# Nanobody designs against an aspartyl protease from Adonisia turfae

Target sequence: MAKDSTVAVATAPVAATATGVARVPIIQRRGGTPVIAVNFNGRRYPMILDTGASHTHITRAMANDLGINVVGQASVATASNSRAVVDVGYVESISVGNITHRNLPVSIGDAVPIGLLGNDVYKNFDVILQVNSVEFRPR

Starting nanobody, numbered sequentially along the chain: EVQLVESGGGLVQAGESLRLSCAASGSTSSIKSWGWYRQPPGKQREGVAAINRGDAGFYAESVKGRFAISKANAKNTVYLQMNSLRPEDTAVYYCKVLLPGSSYWGQGTQVTVSS

Predicted structure:
Amino acid sequence: MAKDSTVAVATAPVAATATGVARVPIIQRRGGTPVIAVNFNGRRYPMILDTGASHTHITRAMANDLGINVVGQASVATASNSRAVVDVGYVESISVGNITHRNLPVSIGDAVPIGLLGNDVYKNFDVILQVNSVEFRPR
Amino acid sequence: EVQLVESGGGLVQAGESLRLSCAASGSTSSIKSWGWYRQPPGKQREGVAAINRGDAGFYAESVKGRFAISKANAKNTVYLQMNSLRPEDTAVYYCKVLLPGSSYWGQGTQVTVSS
């Protein structure tokens, strides 16, 4: 009748090596946009999965918590059809599912109350939005 | 609480080098990142270089290849080696450290590069 489902729970830590595909739970939605947990330097942060963003953006509070000093600026388009200058810093480690980046440049600012996970993290993956998860498939 | 003292600034000619030092004292074991910032005359303060708990240095594009950040953990000191200096590098240079939930600035050291 009920086969032991605890085996299914134990497979999450090795999902990437089993299929090369990773499923990441959606922890909430803001509007229709998924929010997922992303590891920055081993600490989990809620991030909006923003397929329209070319660069990953973190809040100033995140930057301070992570110990990220500013080493540059970038010009970004805003919703008002103007360009804004944002600070840039480097994150030692970012991981989500089976995706890992080291020393990734991120923009820093407070345009939204949590960070935006941009295409720079998953550009080599197909991103498939499901009801309760986001699937990252290597290309 | 952390106190930072910068040193090594001065007047130099274009093309010359300077090495800045930033010595930290106080509760330094929690420092996650060291940064160098500068404020050119009439401009806002801008980030120049950073080094985190690892050994990798990160740089603004305007100084990449000319400046090198390094740290001496045993001395709680970070250095900024500034080579091939240009007049546009003229600024007050500030050290900043980041700790969990807090940050501290030094008082700054003047670097003036004449053409």

All structures and binding outcomes here are computed by a model, and none has been measured.

## G54Y

With G54Y in CDR2, the nanobody is less likely to bind, by the model. Gly54 only grazes the target's Glu92, whereas tyrosine packs against it, and binder Ala50 gains packing on target Asn69. The added contacts do not explain the decline, though glycine may allow a loop shape that tyrosine strains. The starting design remains the reference, the best so far.

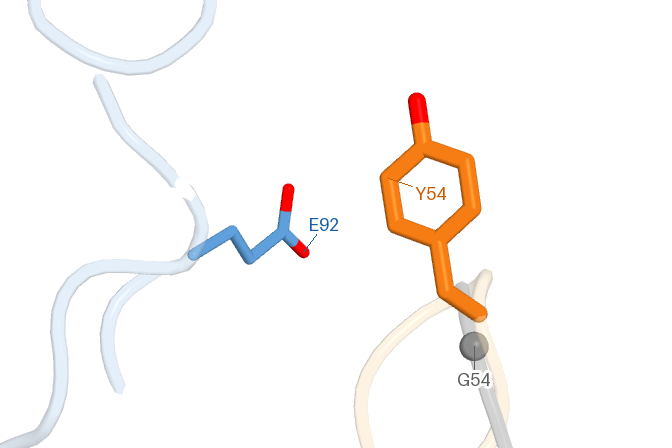
G54Y beside target Glu92, with the old side chain in gray, the new one in orange and target residues in blue. Throughout, dashed lines are the polar contacts of just the one model drawn; the text follows the consensus of the predictions, so the two can differ.

## N52D and K96S

Pairing N52D in CDR2 with K96S in CDR3 makes predicted binding far less likely. In the reference, Asn52 lies at the fringe of target Gly67, Tyr90 and Glu92, and Lys96 brushes target Asn69. The new design has no reliable placement. Aspartate might be repelled by Glu92, but either change could be responsible, and neither is kept.

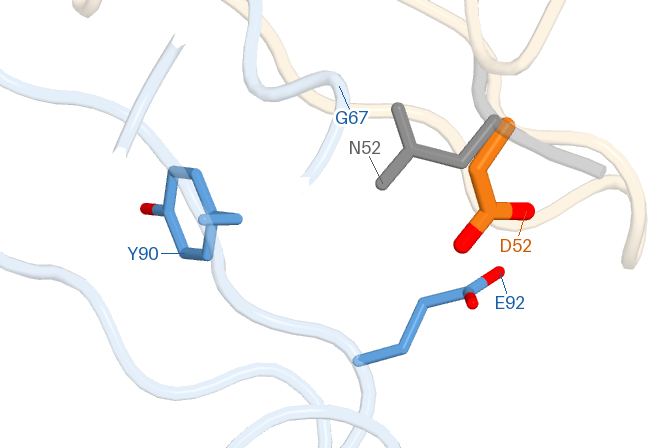
N52D overlaid on the reference pose, with target Gly67, Tyr90 and Glu92.

## G54N and Y59K

The design with G54N and Y59K, both in CDR2, is much less likely to bind, by the model. The original residues make only glancing contact, Gly54 with target Glu92 and Tyr59 with target Val71, yet the model can no longer settle on a complex. These light contacts cannot account for so large a loss, and both changes are dropped.

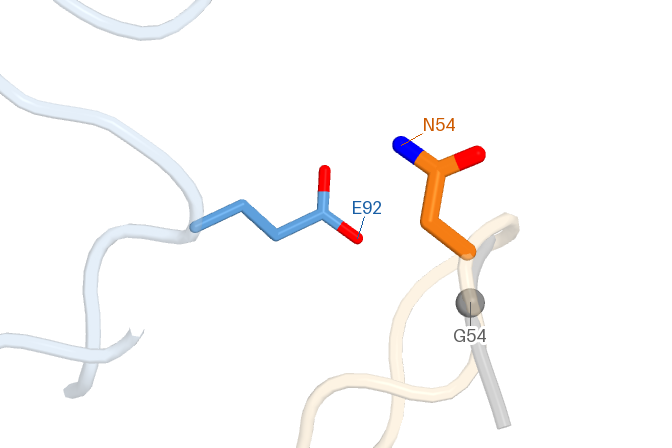
G54N overlaid on the reference pose near target Glu92.

## Y59N

Y59N alone leaves the modelled likelihood of binding about the same. Asparagine skims target Val71 just as tyrosine does. Binder Trp34 gains a backbone hydrogen bond to target Asn69, while binder Ala60 loses its backbone pairing with Val71. The ring at position 59 appears dispensable, but the reference stays as it is.

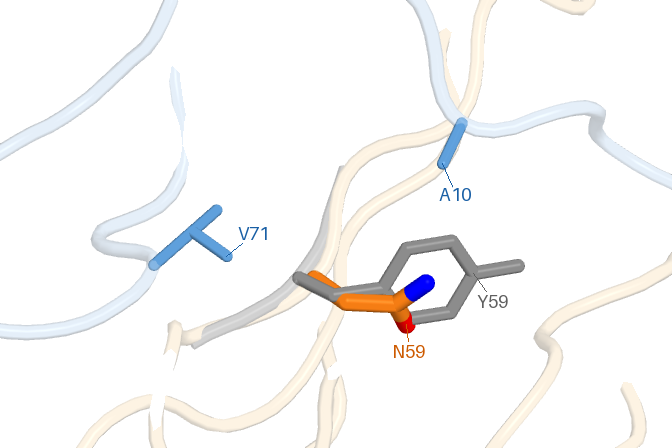
Y59N with target Ala10 and Val71.

## K96N

By the model, K96N makes the nanobody far less likely to bind. Lys96 has only marginal contact with target Asn69, but with asparagine there the model finds no dependable pose. Since this change comes alone, it shows that a residue can matter without a strong contact. The lysine may support the shape of CDR3 or supply useful charge, and it stays.

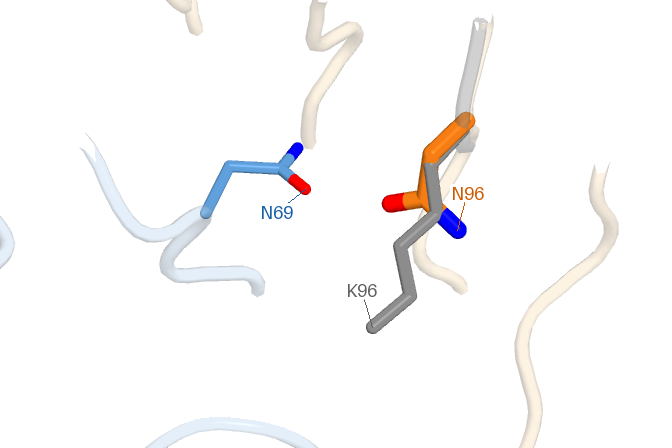
K96N overlaid on the reference pose near target Asn69.

## F58Y and L98A

F58Y in CDR2 and L98A in CDR3 give a design that is more likely to bind, by the model. Tyr58 preserves phenylalanine's packing on target Val71, Tyr90 and Asn103 and adds a hydrogen bond to Asn103. Leu98 covers target Gly67, Ile68 and Asn69, whereas alanine rests on Gly67 only.

New hydrogen bonds run from the backbones of binder Ser33, Arg53 and Gly101 to target Asn69, Glu92 and Asn64, respectively, although binder Ala60 loses its pairing with Val71. The smaller residue at 98 may let the loops settle closer, but the credit cannot be divided. This design becomes the reference.

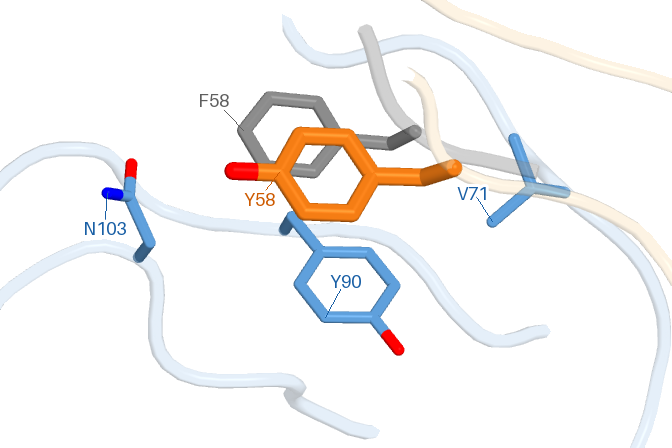
F58Y against target Val71, Tyr90 and Asn103.

## K96L and G101K

With K96L and G101K in CDR3, the predicted chance of binding falls sharply. The reference has Lys96 near target Asn69 and Gly101 paired backbone to backbone with target Asn64, while this design cannot be placed with confidence. Losing Lys96 may be enough, as K96N suggests, so the effect of G101K is unknown. Neither is retained.

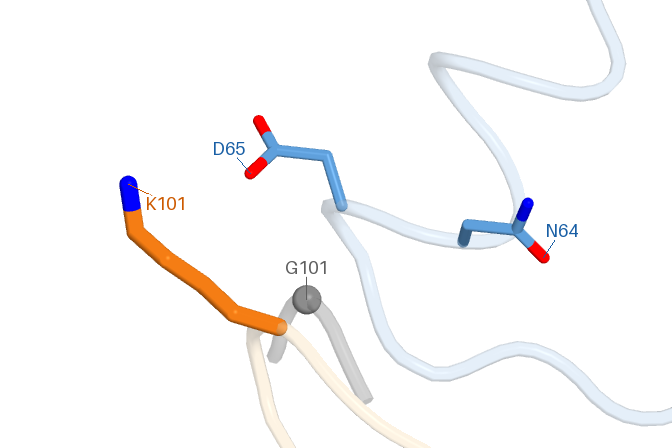
G101K overlaid on the reference pose beside target Asn64 and Asp65.

## S33T and G54I

Combining S33T in CDR1 with G54I leaves the nanobody much less likely to bind, by the model. Ser33 hydrogen-bonds to target Asn69 through both side chain and backbone, and Gly54 sits at the edge of target Glu92. No convincing complex emerges after the changes. Threonine keeps a hydroxyl, but both new residues branch close to the backbone and could crowd their sites. The reference stands.

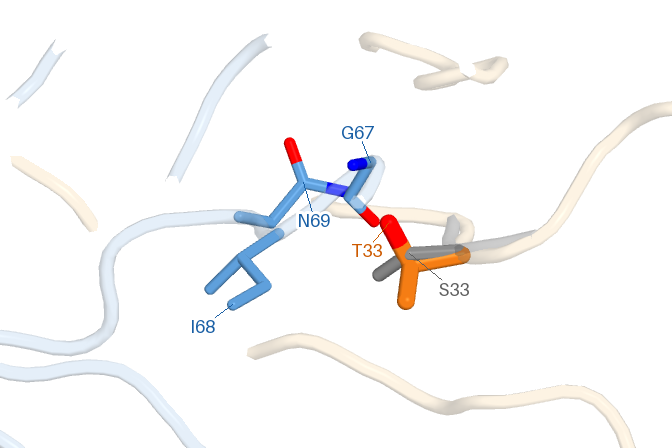
S33T overlaid on the reference pose, with target Gly67, Ile68 and Asn69.

## G54A and L99S

The model rates G54A with the CDR3 change L99S as less likely to bind. Ala54 lacks even glycine's faint contact with target Glu92, and binder Arg53 loses its backbone bond to that residue. Ser99, like leucine, only brushes target Asn64 and Gly67. Binder Ile51 and Asp55 pick up contacts near the target's N-terminus, at Ala8, Ala10 and Thr11, but these evidently do not compensate. Both changes are set aside.

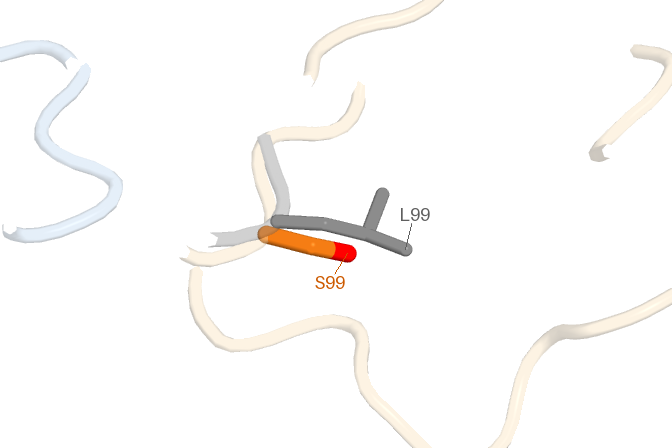
L99S, with no target residue close enough to be drawn.

## P100R

P100R in CDR3 makes the nanobody more likely to bind, by the model. Proline hardly reaches target Asn64 and Asp65, but arginine forms a salt bridge with Asp65 and packs on both it and target Arg43. Binder Gly54 also gains a backbone hydrogen bond to target Glu92. The salt bridge, on an exposed target helix, plausibly outweighs repulsion from the nearby Arg43. This is the new reference.

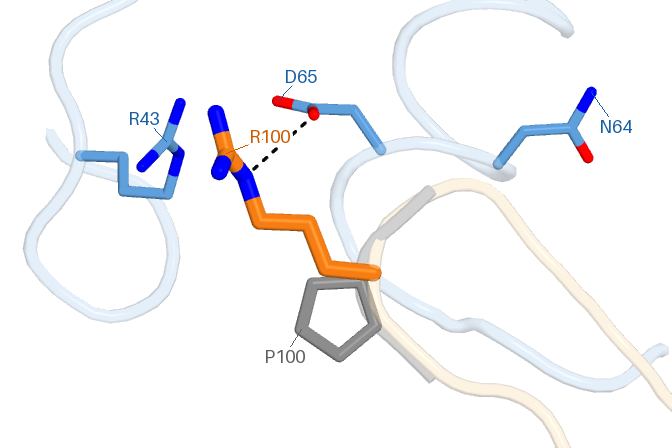
P100R with target Arg43, Asn64 and Asp65.

## R100H and G101Y

A design carrying R100H and G101Y is far less likely to bind, according to the model. His100 packs on target Arg43 and hydrogen-bonds to it and to the backbone of target Asp65, but the salt bridge is gone. Tyr101 packs on target Thr6 and Asp65 in place of glycine's backbone bond to target Asn64. Binder Ala60 regains its pairing with target Val71. The new contacts seem poor substitutes for the old, and the changes are discarded.

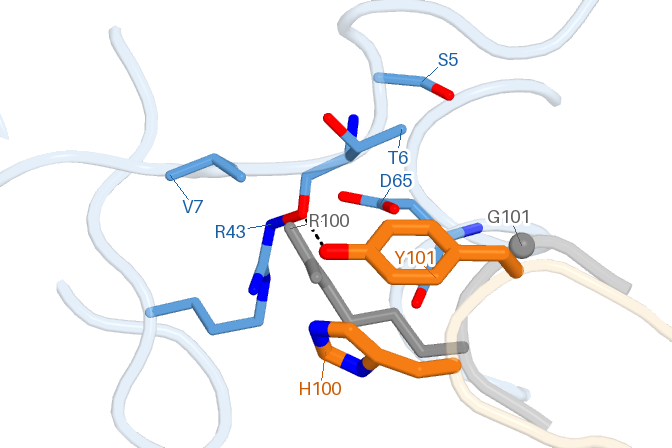
R100H and G101Y with target Ser5, Thr6, Val7, Arg43 and Asp65.

## L99I

Even the conservative L99I makes binding less likely, by the model. Both side chains merely skirt target Asn64 and Gly67, and binder Ala60 recovers its backbone bond to target Val71. The contacts offer no explanation, though leucine may suit the conformation of CDR3 better. Leu99 stays.

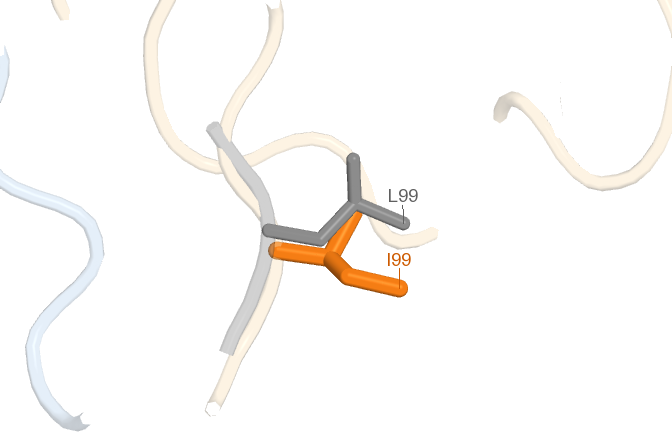
L99I, with no target residue near enough to appear.

## R53Y and G101S

Together, R53Y in CDR2 and G101S greatly lower the predicted likelihood of binding. Tyr53 grazes target Glu92 as arginine does, while Ser101 lacks glycine's backbone bond to target Asn64. The nanobody shifts, losing Ser33's backbone bond to target Asn69, Tyr37's packing on target Val70 and Arg100's packing on target Asp65, although its Ala60 pairs with target Val71 again. Glycine may help seat CDR3, but R53Y could contribute too. Neither change is adopted.

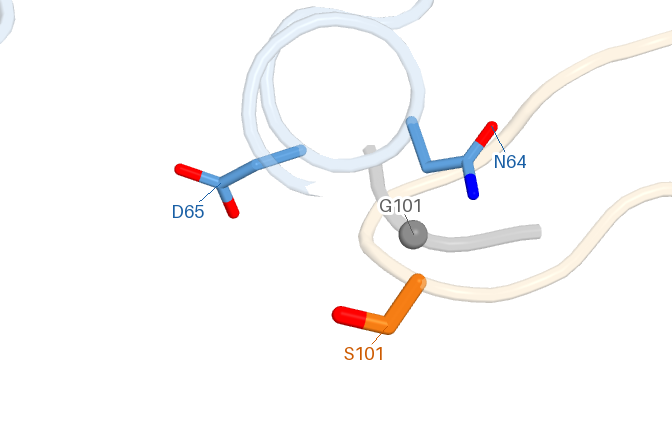
G101S beside target Asn64 and Asp65.

## A50K and Y58A

After A50K and Y58A in CDR2, the design is much less likely to bind, by the model. Ala50 lies just within reach of target Asn69 and Val71, and Tyr58 covers target Val71, Tyr90 and Asn103. With a long charged residue at the first site and the ring gone from the second, no credible pose remains. Crowding, lost packing or both may be to blame, and the reference is unchanged.

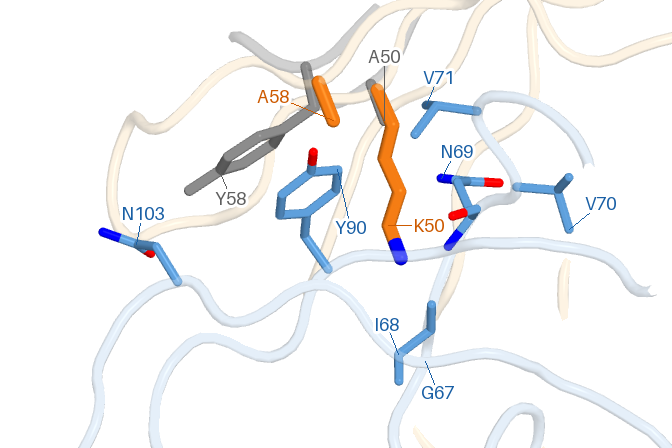
A50K and Y58A overlaid on the reference pose, with target Gly67 through Val71, Tyr90 and Asn103.

## N52T and Y58L

The model finds the nanobody far less likely to bind with N52T and Y58L. In the current reference, Asn52 hydrogen-bonds to the backbone of target Tyr90 and packs on target Glu92, whereas threonine only packs on Tyr90. Leu58 keeps target Val71 and Tyr90 but trades Asn103 for Val88 and Gly89.

The pose moves, and binder Tyr37 loses its packing on target Asn69 and Val70 despite new contacts from binder Ser33 and Ala56. Leucine may fit this patch less well than a flat ring, though its effect is not isolated. Both changes are dropped.

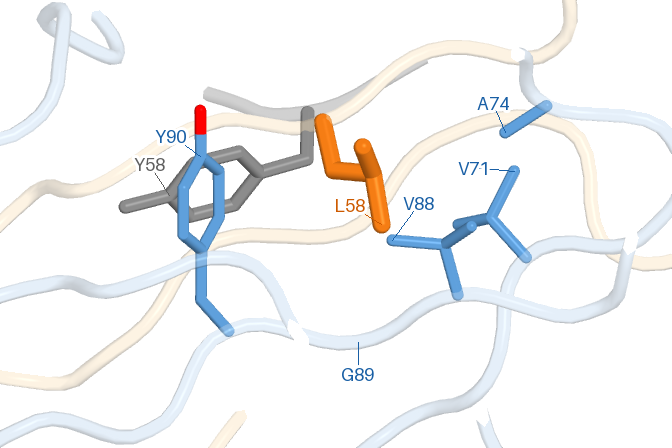
Y58L with target Val71, Ala74, Val88, Gly89 and Tyr90.

## S33I and R100K

S33I with R100K is far less likely to bind, by the model, which cannot place the design reliably. Isoleucine lacks the hydroxyl that Ser33 offers target Asn69. Lysine keeps the positive charge that Arg100 presents to target Asp65, but with a different shape and reach. The pair does not reveal whether lysine alone would serve, and the reference is kept.

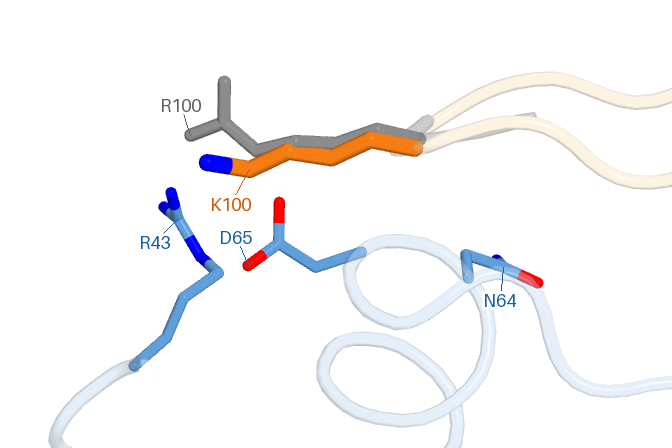
R100K overlaid on the reference pose, with target Arg43, Asn64 and Asp65.

## S33T and Y58S

Predicted binding becomes much less likely with S33T and Y58S, and the pose is left unresolved. Threonine adds bulk where Ser33 bonds to target Asn69, and serine at 58 is probably too short to cover target Val71, Tyr90 and Asn103. Both positions retain a hydroxyl, so that group alone appears insufficient. Neither change carries forward.

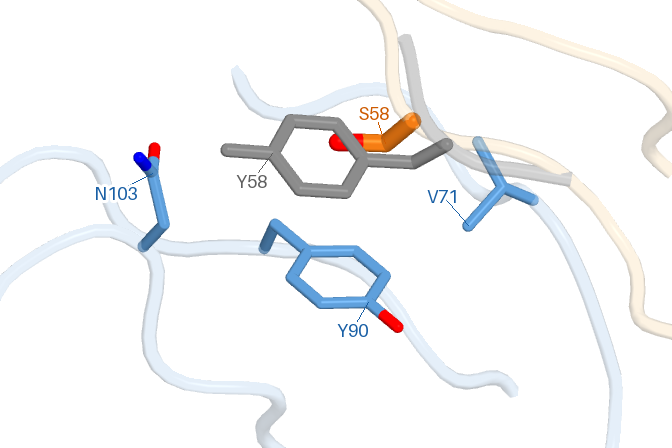
Y58S with target Val71, Tyr90 and Asn103.

## Y58F and Y59V

With Y58F and Y59V, the design is more likely to bind, by the model. Phe58 gives up the hydrogen bond to target Asn103 but preserves the packing on Val71, Tyr90 and Asn103. Val59, like tyrosine, only skims Val71.

Binder Asn52 now hydrogen-bonds to Asn103, binder Ser33 bonds to the backbone of target Gly67, and framework Gly47 pairs with target Gly72, while binder Gly54 loses its bond to target Glu92. The ring at 58 seems to matter more than its hydroxyl, though neither change can be credited alone. This design becomes the reference.

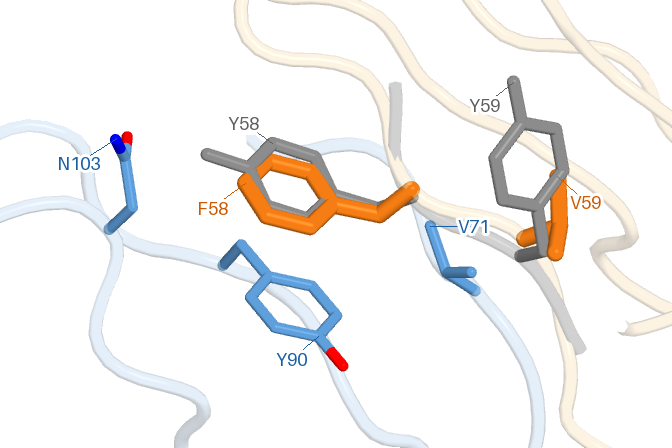
Y58F and Y59V with target Val71, Tyr90 and Asn103.

## The resulting design

The best design overall carries Y59V, L98A and P100R, with position 58 back at phenylalanine. By the model, it is far more likely to bind than the starting nanobody, and its interface is predicted with confidence.

Final sequence: EVQLVESGGGLVQAGESLRLSCAASGSTSSIKSWGWYRQPPGKQREGVAAINRGDAGFVAESVKGRFAISKANAKNTVYLQMNSLRPEDTAVYYCKVALRGSSYWGQGTQVTVSS

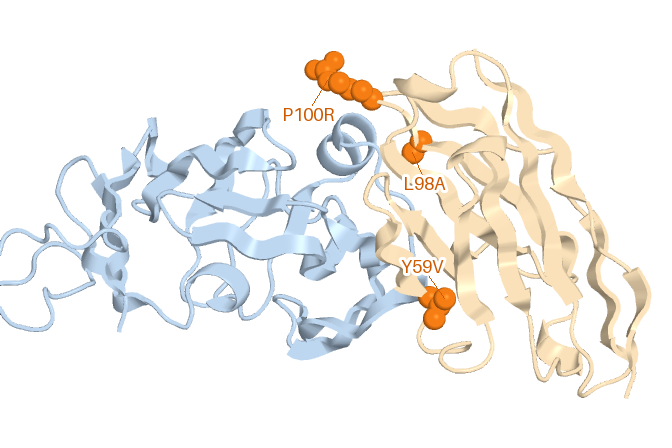
The whole final complex, with the target in pale blue, the binder in pale orange and side chains that differ from the start as orange spheres.

## What this target wants from a binder

The predictions favor a binder that follows the target from Asn64 to Gly72, making hydrogen bonds with its backbone and with Asn69. Binder Ser33 and framework Tyr37 provide polar side chains there, Gly47 and Gly101 pair backbone to backbone, and Lys32 and the small Ala98 rest on target Gly67. On one flank, the predictions favor an aromatic ring at binder position 58 over target Val71, Tyr90 and Asn103, supported by binder Asn52. On the other, they favor arginine at binder position 100, bridging to target Asp65.

Binder position 59 appears to accept smaller neutral residues. Single changes argue against disturbing Gly54, Lys96 or Leu99, despite their light contacts. Designs that enlarge Ser33 or Gly101, or remove the ring at 58, also fare poorly in the model, although that evidence comes only from paired changes.